# A Nanobody Against a Chloroflexota Ferredoxin: A Case Study in Interface Design

The target is a ferredoxin from Chloroflexota; the sequence may be one domain of it.

Target sequence: MANRVLVGTSEEFPAGELKAVKVEGESIVVARVSSGVCAVKNKCAHLPLPLAGGKLEGDSIVCPWHNSKYEMCSGENQDWVAGLLGIKMPNWSRSLISFGKKPQPLTTYIVIEEDGKVYVEI

Starting nanobody, numbered sequentially from its first residue: EVQLVESGGGLVQAGESLRLSCAASGSISEVLGGGWYRQPPGKQREGVAAIEFSDLILYAESVKGRFAISKANAKNTVYLQMNSLRPEDTAVYYCKVLDLYGAYWGQGTQVTVSS

Predicted complex (target, then binder):
Amino acid sequence: MANRVLVGTSEEFPAGELKAVKVEGESIVVARVSSGVCAVKNKCAHLPLPLAGGKLEGDSIVCPWHNSKYEMCSGENQDWVAGLLGIKMPNWSRSLISFGKKPQPLTTYIVIEEDGKVYVEI
Amino acid sequence: EVQLVESGGGLVQAGESLRLSCAASGSISEVLGGGWYRQPPGKQREGVAAIEFSDLILYAESVKGRFAISKANAKNTVYLQMNSLRPEDTAVYYCKVLDLYGAYWGQGTQVTVSS
């Protein structure tokens, strides 16, 4: 049974922004994308570093560290270890910074937006 | 609140050197990553150099061998040493710094290299 936790008003989650919130001890990144408000764990699947300093590209979040790209609502990896702090690496060199990790998705959370309020289920 | 103070830009002649500094202050925890980015006149911002906590460094091909990025963790400062400057290096240079909580951008410093 999941708990529904209020994380803010709809106005606090404008399009194009990433917002880190804490939900029962979990750090979660919330963003409004084309399909609605979605949430992922604030921890990159490549290394356990925060995603909140990253950016949105369309409906995807890009990790600020090694620029892995994930679809925001599904967590699906779309590009893996693509660069360093926004500087693109050649494909042949990506294995140098992958540290043996294979592409993995992000943990996602169900988001409910009702009556001008945004909730996250955990 | 985190503030970045960029310094070291200016006007120089081709072949000369400049050193950019980017000092982070305020509510910043520990500088875990830093980078320099530039926007040439009429062009989009492009990455120049980045360094992270593991000492992994990456340079854009156009500056490799001429520019060197470094950081001083005790000072929360990231540096860019720019040697053998060329007119095409003319741009506004921006610093970005990452800690455990976010990414922060400087306001930019102009670098102009005359032929």

The structures and rankings below are all computed; they reflect predicted interface quality, and no experiment stands behind them.

## 1. G33L and K96R

The first candidate carries G33L in CDR1 and K96R in CDR3. It ranks better than the starting design and becomes the incumbent.

In the starting design, binder G33 lies near target W65 and L85 but has no side chain to offer them. L33 packs against W65, L84 and L85. At position 96, lysine makes only marginal contact with L85, whereas the arginine side chain hydrogen-bonds to the backbone of target G53 and rests on L85. Nearby, binder Y37 adds packing on L85, while F53 gives up L49 and W65. A likely reason for the gain is the new hydrophobic surface at 33, though the two replacements arrive together and the credit cannot be divided.

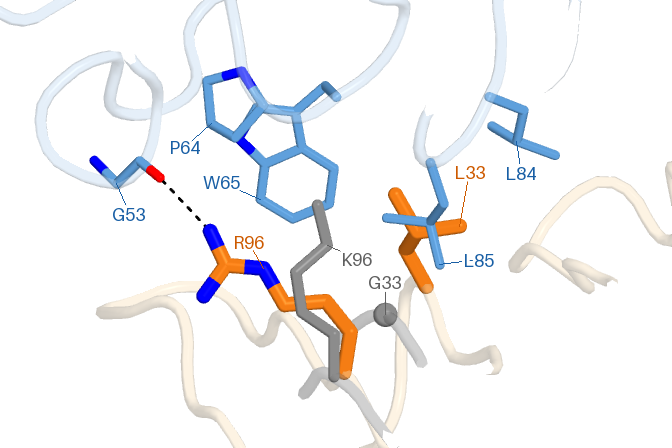
Replacements G33L and K96R near target G53, P64, W65, L84 and L85, with the old side chains in gray, the new ones in orange and the target residues in blue. The close-ups each come from a single predicted structure, whose polar contacts are dashed; only those that persist from model to model count as bonds in the text.

## 2. E52Y and R96K

This candidate places E52Y in CDR2 and returns CDR3 position 96 to lysine with R96K. It ranks far worse than the incumbent, which stays in place.

E52 hydrogen-bonds to target H66 and packs on H66 and L84. Y52 still hydrogen-bonds to H66 and reaches L84, I97 and F99, so the local contacts look richer. K96 also keeps a hydrogen bond to the G53 backbone. The cost appears elsewhere: the whole pose shifts, binder L32 leaves W65, and Y37 loses its hydrogen bond to the L85 backbone. Perhaps the bulkier, uncharged tyrosine is accommodated only by moving the binder, but the pair is not separated here.

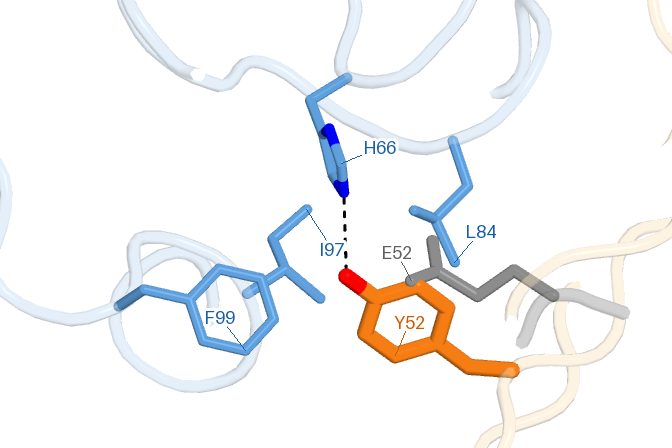
Replacement E52Y beside target H66, L84, I97 and F99.

## 3. G35Y, L56I and L98V

Three replacements come together: G35Y in CDR1, L56I in CDR2 and L98V in CDR3. In silico, the candidate underperforms the incumbent by a wide margin and is set aside.

In the incumbent, G35 lies at the edge of contact with target L85, L56 packs on L84, M89 and I97, and L98 packs on P64 and W65. With the replacements, the model gives no reliable placement for any of the three side chains. L56I and L98V are modest changes among hydrophobic residues; G35Y is the drastic one, putting a large ring where there was no side chain. That bulk is a reasonable suspect, not an isolated cause.

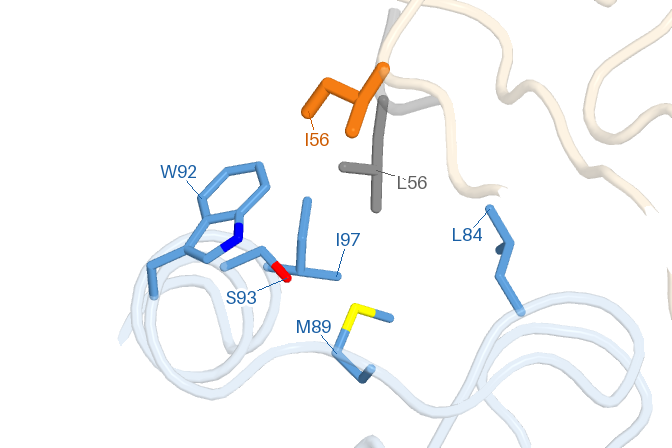
Replacement L56I, laid onto the earlier design's pose, near target L84, M89, W92, S93 and I97.

## 4. S54L, D99W and L100Y

The next candidate combines S54L in CDR2 with D99W and L100Y in CDR3. It ranks about level with the incumbent, so nothing is carried forward.

S54 has only a glancing contact with target I97; L54 packs on F99 instead. Y100 settles against L49 and P50, which L100 merely approached. W99, despite its size, remains as marginal to W65 as D99 was. Binder F53 gains L49 and H66, and L33 loses L84. The contact list looks somewhat fuller without a better ranking, and the contacts do not explain why.

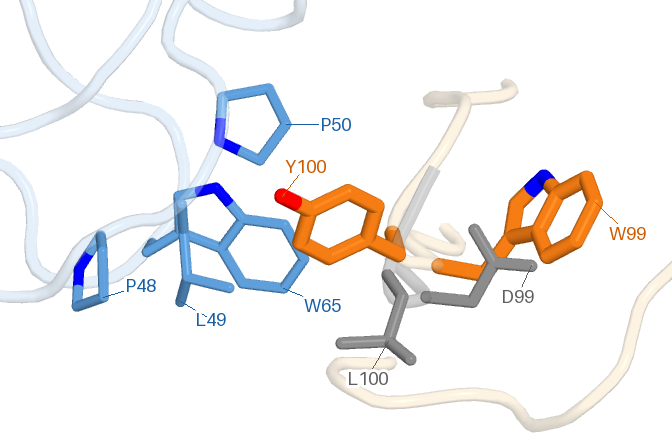
Replacements L100Y and D99W near target P48, L49, P50 and W65.

## 5. L32A, S54L and L100Y

Here S54L and L100Y return, joined by L32A in CDR1, while position 99 keeps its aspartate. This candidate outperforms the incumbent in silico and replaces it.

A32 still packs on target W65, despite being much smaller than leucine. L54 again packs on F99, and Y100 rests on L49. Binder F53 now packs on L49, W65 and H66 together, whereas L33 no longer reaches L84. One inference is that position 32 does not need leucine's bulk to meet W65. Compared with the previous candidate, both the presence of L32A and the absence of D99W differ, so either could account for the better result.

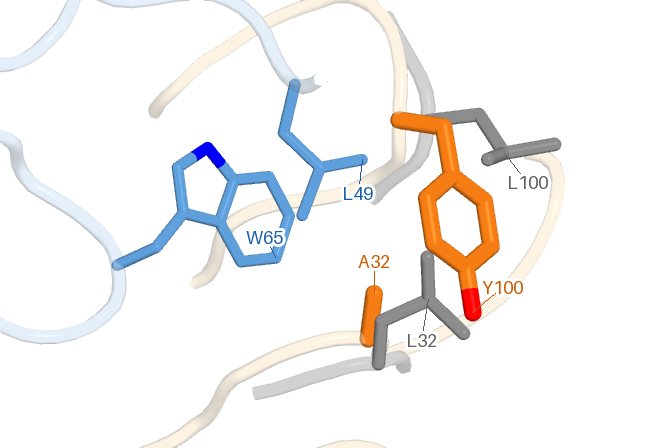
Replacements L100Y and L32A near target L49 and W65.

## 6. L58S and L98I

This candidate pairs L58S in CDR2 with L98I in CDR3. It ranks far lower than the incumbent, which is retained.

L58 is among the binder's most connected residues, packing on target G83, L84, I87, M89 and P90. L98 packs on P64 and W65. Neither S58 nor I98 is placed with confidence. Serine is small and polar, a poor substitute for leucine in a largely hydrophobic pocket, so L58S is the more obvious liability. L98I is not tested alone, however.

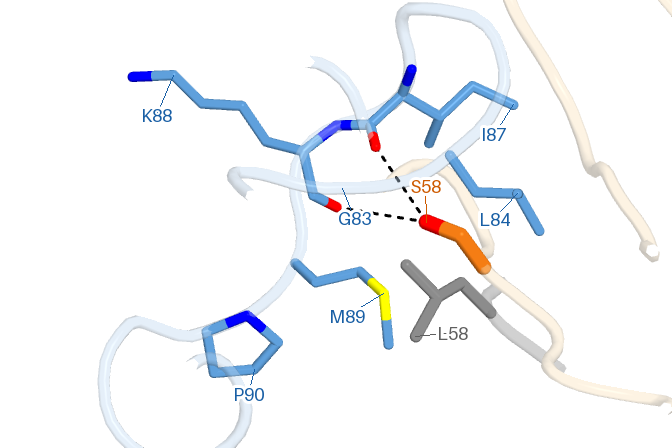
Replacement L58S among target G83, L84, I87, K88, M89 and P90.

## 7. A32V and F53L

The replacements are A32V in CDR1 and F53L in CDR2. The result is a far worse ranking, and the incumbent stands.

V32 keeps the contact with target W65. The striking change is at 53, where phenylalanine packs on L49, W65 and H66 but leucine holds no steady contact with the target. E52 also loses its packing on L84, and L58 loses G83, although L33 regains L84. Leucine lacks the flat aromatic face that phenylalanine can offer W65 and H66, which may explain the loss of contact. A32V accompanies it, so the blame is not exclusive.

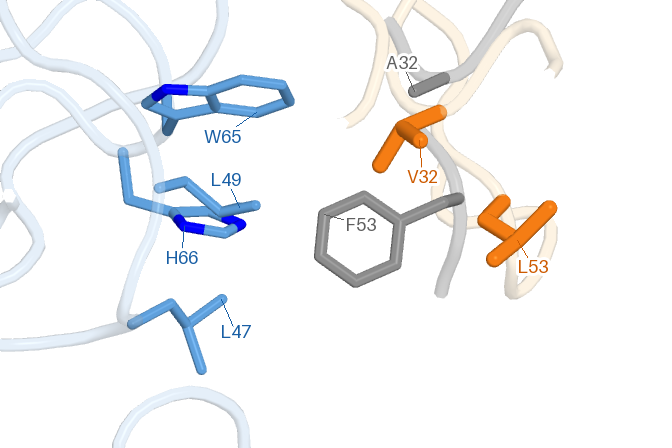
Replacements F53L and A32V near target L47, L49, W65 and H66.

## 8. L56V and Y100R

L56V shortens a CDR2 side chain, and Y100R puts a positive charge in CDR3. The candidate is ranked roughly equal to the incumbent and is not adopted.

V56 keeps all three of leucine's partners on the target: L84, M89 and I97. R100, by contrast, slips from packing on L49 to marginal contact with L49 and P50, and L58 loses P90. Valine remains hydrophobic, which plausibly suits this patch. The level result also suggests that the tyrosine contact at 100 is not indispensable, though opposing effects could be canceling out.

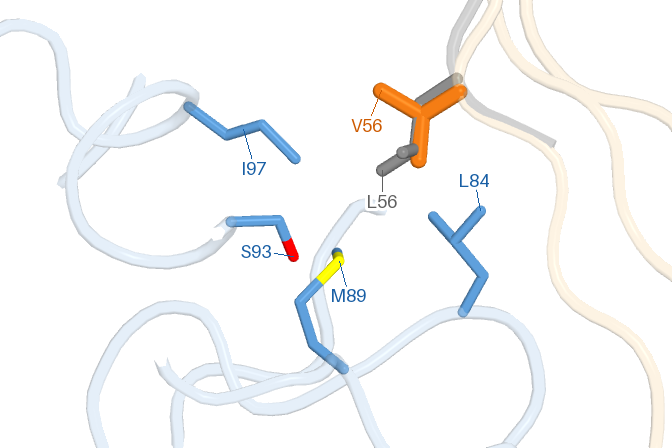
Replacement L56V near target L84, M89, S93 and I97.

## 9. A32V, L33I and Y100W

Two neighboring CDR1 residues change through A32V and L33I, and Y100W enlarges a CDR3 side chain. The incumbent holds its place, as this candidate ranks far worse.

The replaced positions themselves look sound. V32 still packs on target W65, I33 on W65 and L85 with L84 added, and W100 on L49. The visible damage is at the unchanged F53, which loses L49, W65 and H66 altogether. Branched or larger side chains may disturb how the neighboring loops fit together, but the contacts do not show which replacement is responsible.

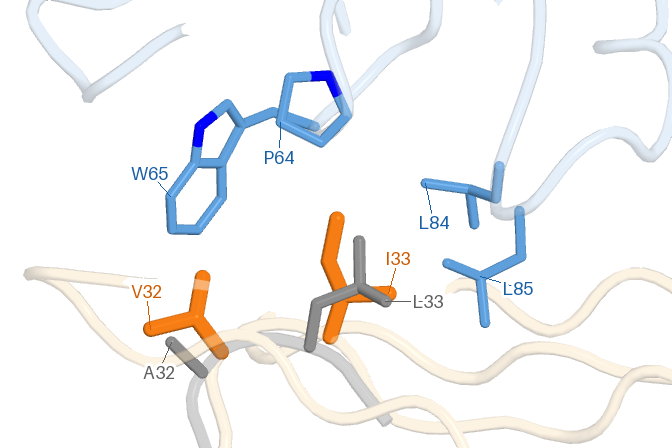
Replacements L33I and A32V near target P64, W65, L84 and L85.

## 10. L33F and L98R

L33F brings an aromatic ring into CDR1, and L98R brings a charge into CDR3. Together they underperform the incumbent heavily in silico, and neither is kept.

L33 packs on target W65 and L85; L98 packs on P64 and W65. The model cannot position F33 or R98 dependably. Arginine's charge is a poor match for the hydrophobic contacts that leucine makes at 98, a plausible source of trouble. Phenylalanine keeps position 33 hydrophobic but changes its size and shape, and its separate effect is unknown.

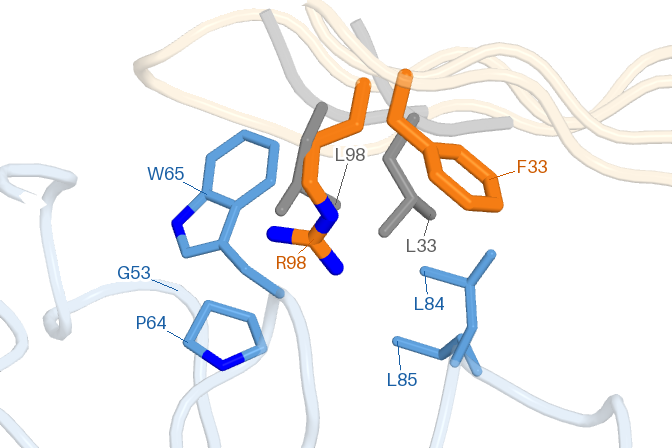
Replacements L33F and L98R near target G53, P64, W65, L84 and L85.

## 11. L56D and R96S

This time an acid enters CDR2 through L56D, while R96S shortens a CDR3 side chain. The candidate ranks far below the incumbent, which remains the reference.

L56 packs on target L84, M89 and I97, all hydrophobic. R96 hydrogen-bonds through its side chain to the G53 backbone and packs on L85. Both replacements lack a confident placement. A negative charge among L84, M89 and I97 is likely to be unfavorable, but serine also gives up arginine's length and charge, so two potential losses overlap.

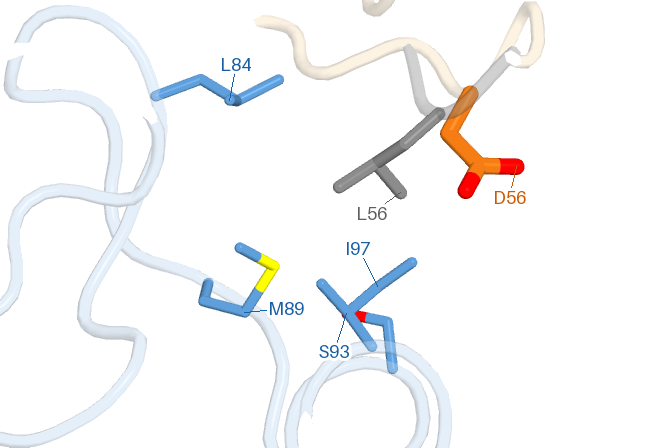
Replacement L56D, laid onto the earlier design's pose, near target L84, M89, S93 and I97.

## 12. E52G and D99M

E52G removes a CDR2 side chain, and D99M exchanges an acid for a hydrophobic residue in CDR3. Again the ranking is far worse, and the incumbent is unchanged.

E52 hydrogen-bonds to target H66 and packs on L84; D99 only skirts W65. Neither new residue has a trustworthy modeled position. Glycine has no side chain with which to replace either of glutamate's contacts, making E52G the likelier problem. D99M had less contact to lose, but its own effect is not isolated.

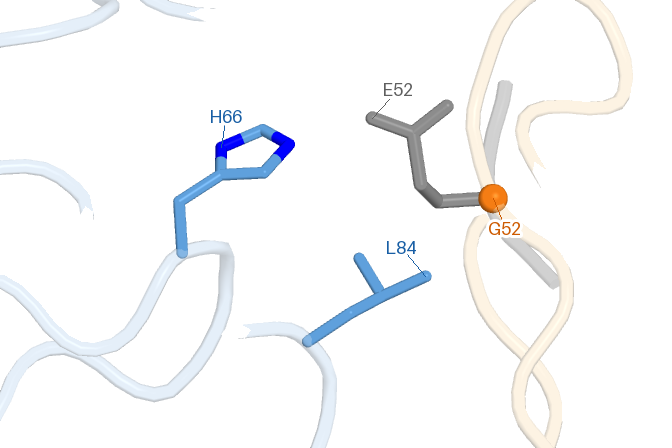
Replacement E52G near target H66 and L84.

## 13. A50L and R96W

Both replacements add hydrophobic bulk: A50L in CDR2 and R96W in CDR3. The candidate ranks far worse than the incumbent and goes no further.

A50 is small yet already packs on target L84 and L85. R96 reaches the G53 backbone with a hydrogen bond and also packs on L85. The predicted positions of L50 and W96 are both unreliable. Leucine may simply be too large where alanine already makes contact, while tryptophan loses arginine's charge. The pair leaves those explanations entangled.

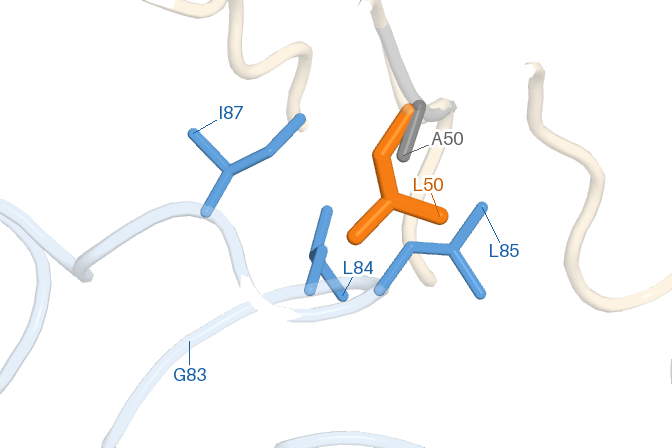
Replacement A50L, laid onto the earlier design's pose, near target G83, L84, L85 and I87.

## 14. F53Y, L58I and Y100S

F53Y and L58I alter CDR2, while Y100S trims CDR3. This candidate falls far short of the incumbent in the predicted ranking, so all three replacements are dropped.

F53 packs on target L49, W65 and H66; L58 packs on G83, L84, I87, M89 and P90; Y100 packs on L49. None of the new side chains is confidently placed. L58I is notable because isoleucine is as hydrophobic as leucine and similar in size, so any harm there would more likely come from shape. F53Y adds a polar hydroxyl, and Y100S removes a ring; the culprit remains unidentified.

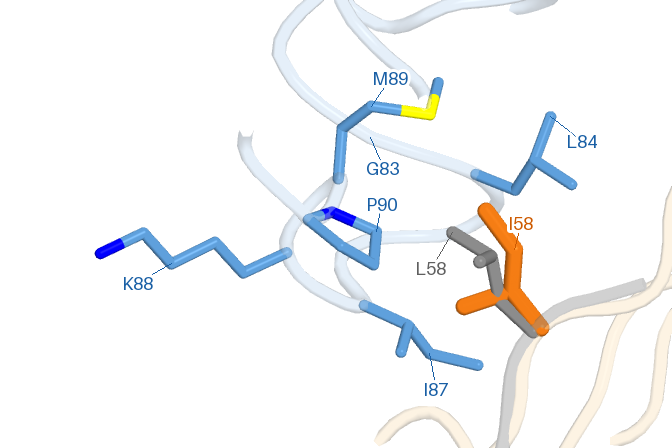
Replacement L58I, laid onto the earlier design's pose, among target G83, L84, I87, K88, M89 and P90.

## 15. L58W and Y100L

L58W puts a large aromatic residue in CDR2, and Y100L restores the starting residue in CDR3. The candidate ranks far worse; the incumbent is kept.

L58 touches target G83, L84, I87, M89 and P90, and Y100 touches L49. Neither W58 nor L100 has a dependable position in the model. Since leucine at 100 was present in the earlier incumbent, L58W is the stronger suspect: tryptophan may be too bulky for a site that leucine already fills. That inference crosses different backgrounds and is not proof.

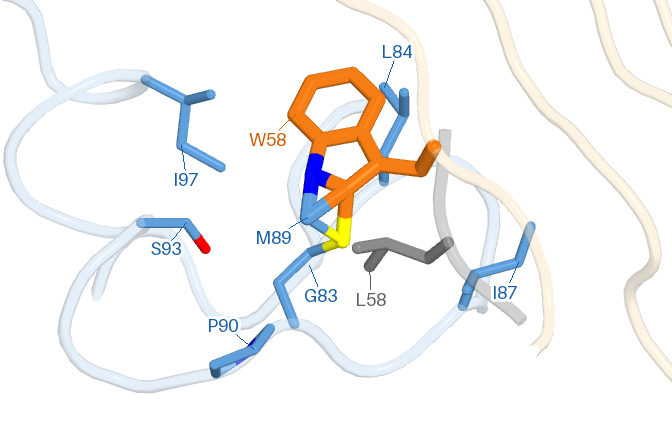
Replacement L58W near target G83, L84, I87, M89, P90, S93 and I97.

## 16. E52I and L56P

Two CDR2 residues change here, through E52I and L56P. The candidate ranks far lower than the incumbent and is not carried forward.

E52 hydrogen-bonds to target H66 and packs on L84, while L56 packs on L84, M89 and I97. I52 and P56 both lack a convincing placement. Isoleucine cannot supply a side-chain hydrogen bond to H66, a plausible loss. Proline also restricts the backbone, so L56P could be equally harmful.

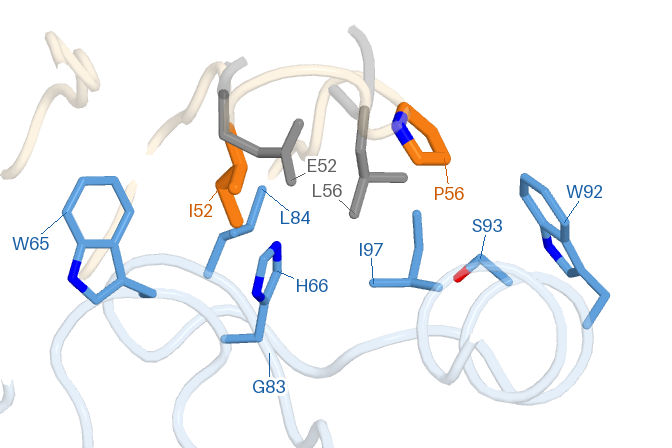
Replacements E52I and L56P, laid onto the earlier design's pose, near target W65, H66, G83, L84, W92, S93 and I97.

## 17. L54W and L56V

L54W enlarges one CDR2 side chain, and L56V shortens another. The ranking hardly moves, and the incumbent is retained.

L54 packs on target F99 alone, whereas W54 spreads across L47, I97 and F99. V56 keeps M89 and I97 but gives up L84, and L58 loses P90. Both positions stay hydrophobic, which fits the small overall effect. The contacts gained at 54 may be offset by those lost nearby.

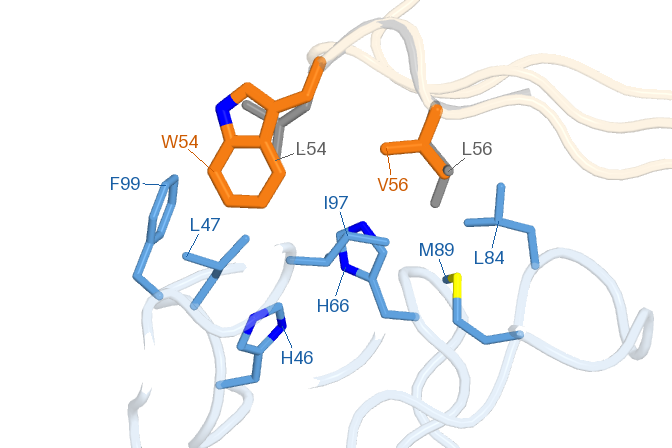
Replacements L56V and L54W near target H46, L47, H66, L84, M89, I97 and F99.

## 18. G35S and Y100W

G35S adds a small polar side chain in CDR1, and Y100W enlarges CDR3. Ranked against the incumbent, the candidate is far worse and is discarded.

Both new residues appear to gain contact: S35 packs on target L85, and W100 packs on W65 as well as L49. Yet binder L33 and R96 lose their packing on L85, and L58 loses P90. A side chain at 35 may crowd a place suited to glycine. More contact at the replaced positions does not ensure a better predicted interface, and the pair leaves the cause open.

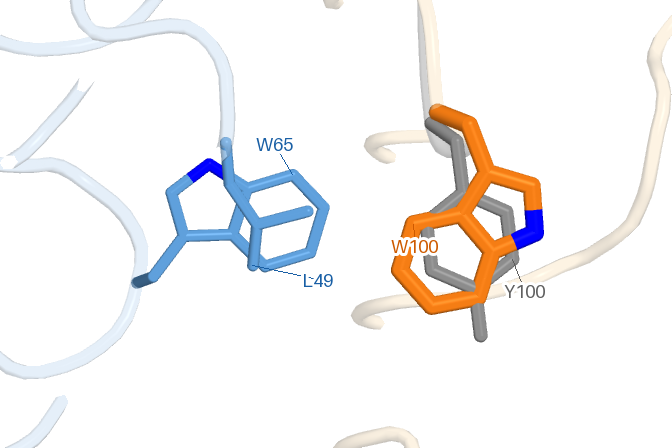
Replacement Y100W near target L49 and W65.

## 19. L33A and Y100E

L33A cuts back a CDR1 side chain, and Y100E introduces an acid in CDR3. The candidate ranks far worse, leaving the incumbent in place.

A33 still packs on target W65 and L85, but E100 leaves L49 and only grazes P50. L98 gains L85, while Y37 loses its packing there and F53 loses W65 and H66. Alanine offers less hydrophobic surface than leucine, a plausible weakness at 33, although the charge at 100 may contribute.

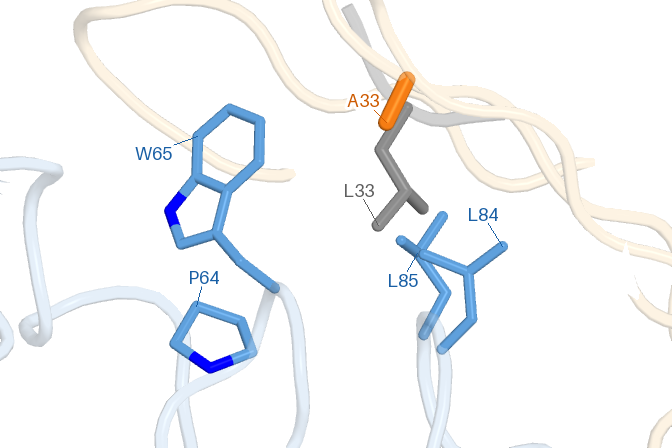
Replacement L33A near target P64, W65, L84 and L85.

## The overall best

The best design is the candidate from the fifth trial, combining G33L, K96R, L32A, S54L and L100Y. It ranks far better than the starting design, with moderate confidence in its predicted interface.

Final nanobody sequence: EVQLVESGGGLVQAGESLRLSCAASGSISEVALGGWYRQPPGKQREGVAAIEFLDLILYAESVKGRFAISKANAKNTVYLQMNSLRPEDTAVYYCRVLDYYGAYWGQGTQVTVSS

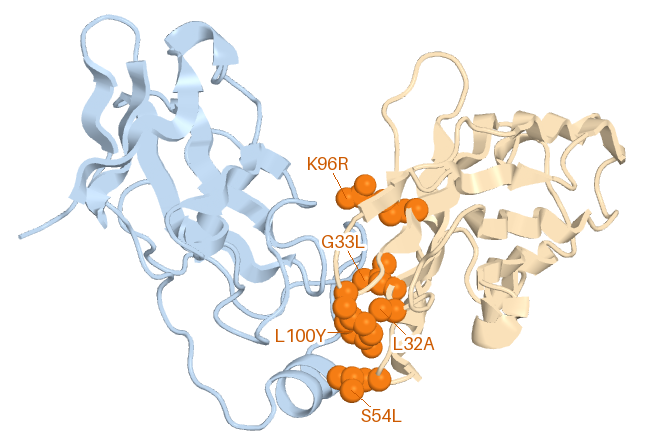
The whole final complex, with the target in pale blue, the binder in pale orange and the side chains that differ from the start shown as orange spheres.

## What this target wants from a binder

The predictions favor a largely hydrophobic binding surface with a few well-placed polar contacts. CDR2 carries much of it. L58 meets G83, L84, I87, M89 and P90, and the candidates with serine, isoleucine or tryptophan there all rank far worse, always alongside another replacement. Keeping leucine is the safest reading. Position 56 faces L84, M89 and I97 and seems to need an aliphatic side chain: valine appears in two level results, while the candidates with aspartate or proline fall sharply. L56I also falls, but in the company of G35Y. Position 54 accepts leucine or tryptophan near F99.

F53 serves L49, W65 and H66. Phenylalanine is favored, since both leucine and tyrosine occur in much poorer candidates. E52 pairs a hydrogen bond to H66 with packing on L84, and no tested substitute holds its rank. A50 is best left small beside L84 and L85.

In CDR1, leucine at 33 suits W65 and L85 better than the glycine it replaces, as far as a paired trial can show; isoleucine, phenylalanine and alanine all appear in poor candidates. Alanine is enough at 32, and valine there is a risk. Glycine at 35 is worth preserving. Framework Y37 supports the site through its side-chain hydrogen bond to the L85 backbone.

In CDR3, the predictions favor a long, positively charged side chain at 96, reaching the G53 backbone; arginine is in the best design, and lysine can form the same bond. Leucine at 98 suits P64 and W65. Position 100 is more forgiving: tyrosine packs on L49, yet arginine appears in a level result.

What to avoid is charge among the hydrophobic contacts at 56 and 98, extra bulk at 35, 50 and 58, and the assumption that more contacts mean a better interface. Most of these lessons come from combined replacements, so they are guides for the next design, not settled rules.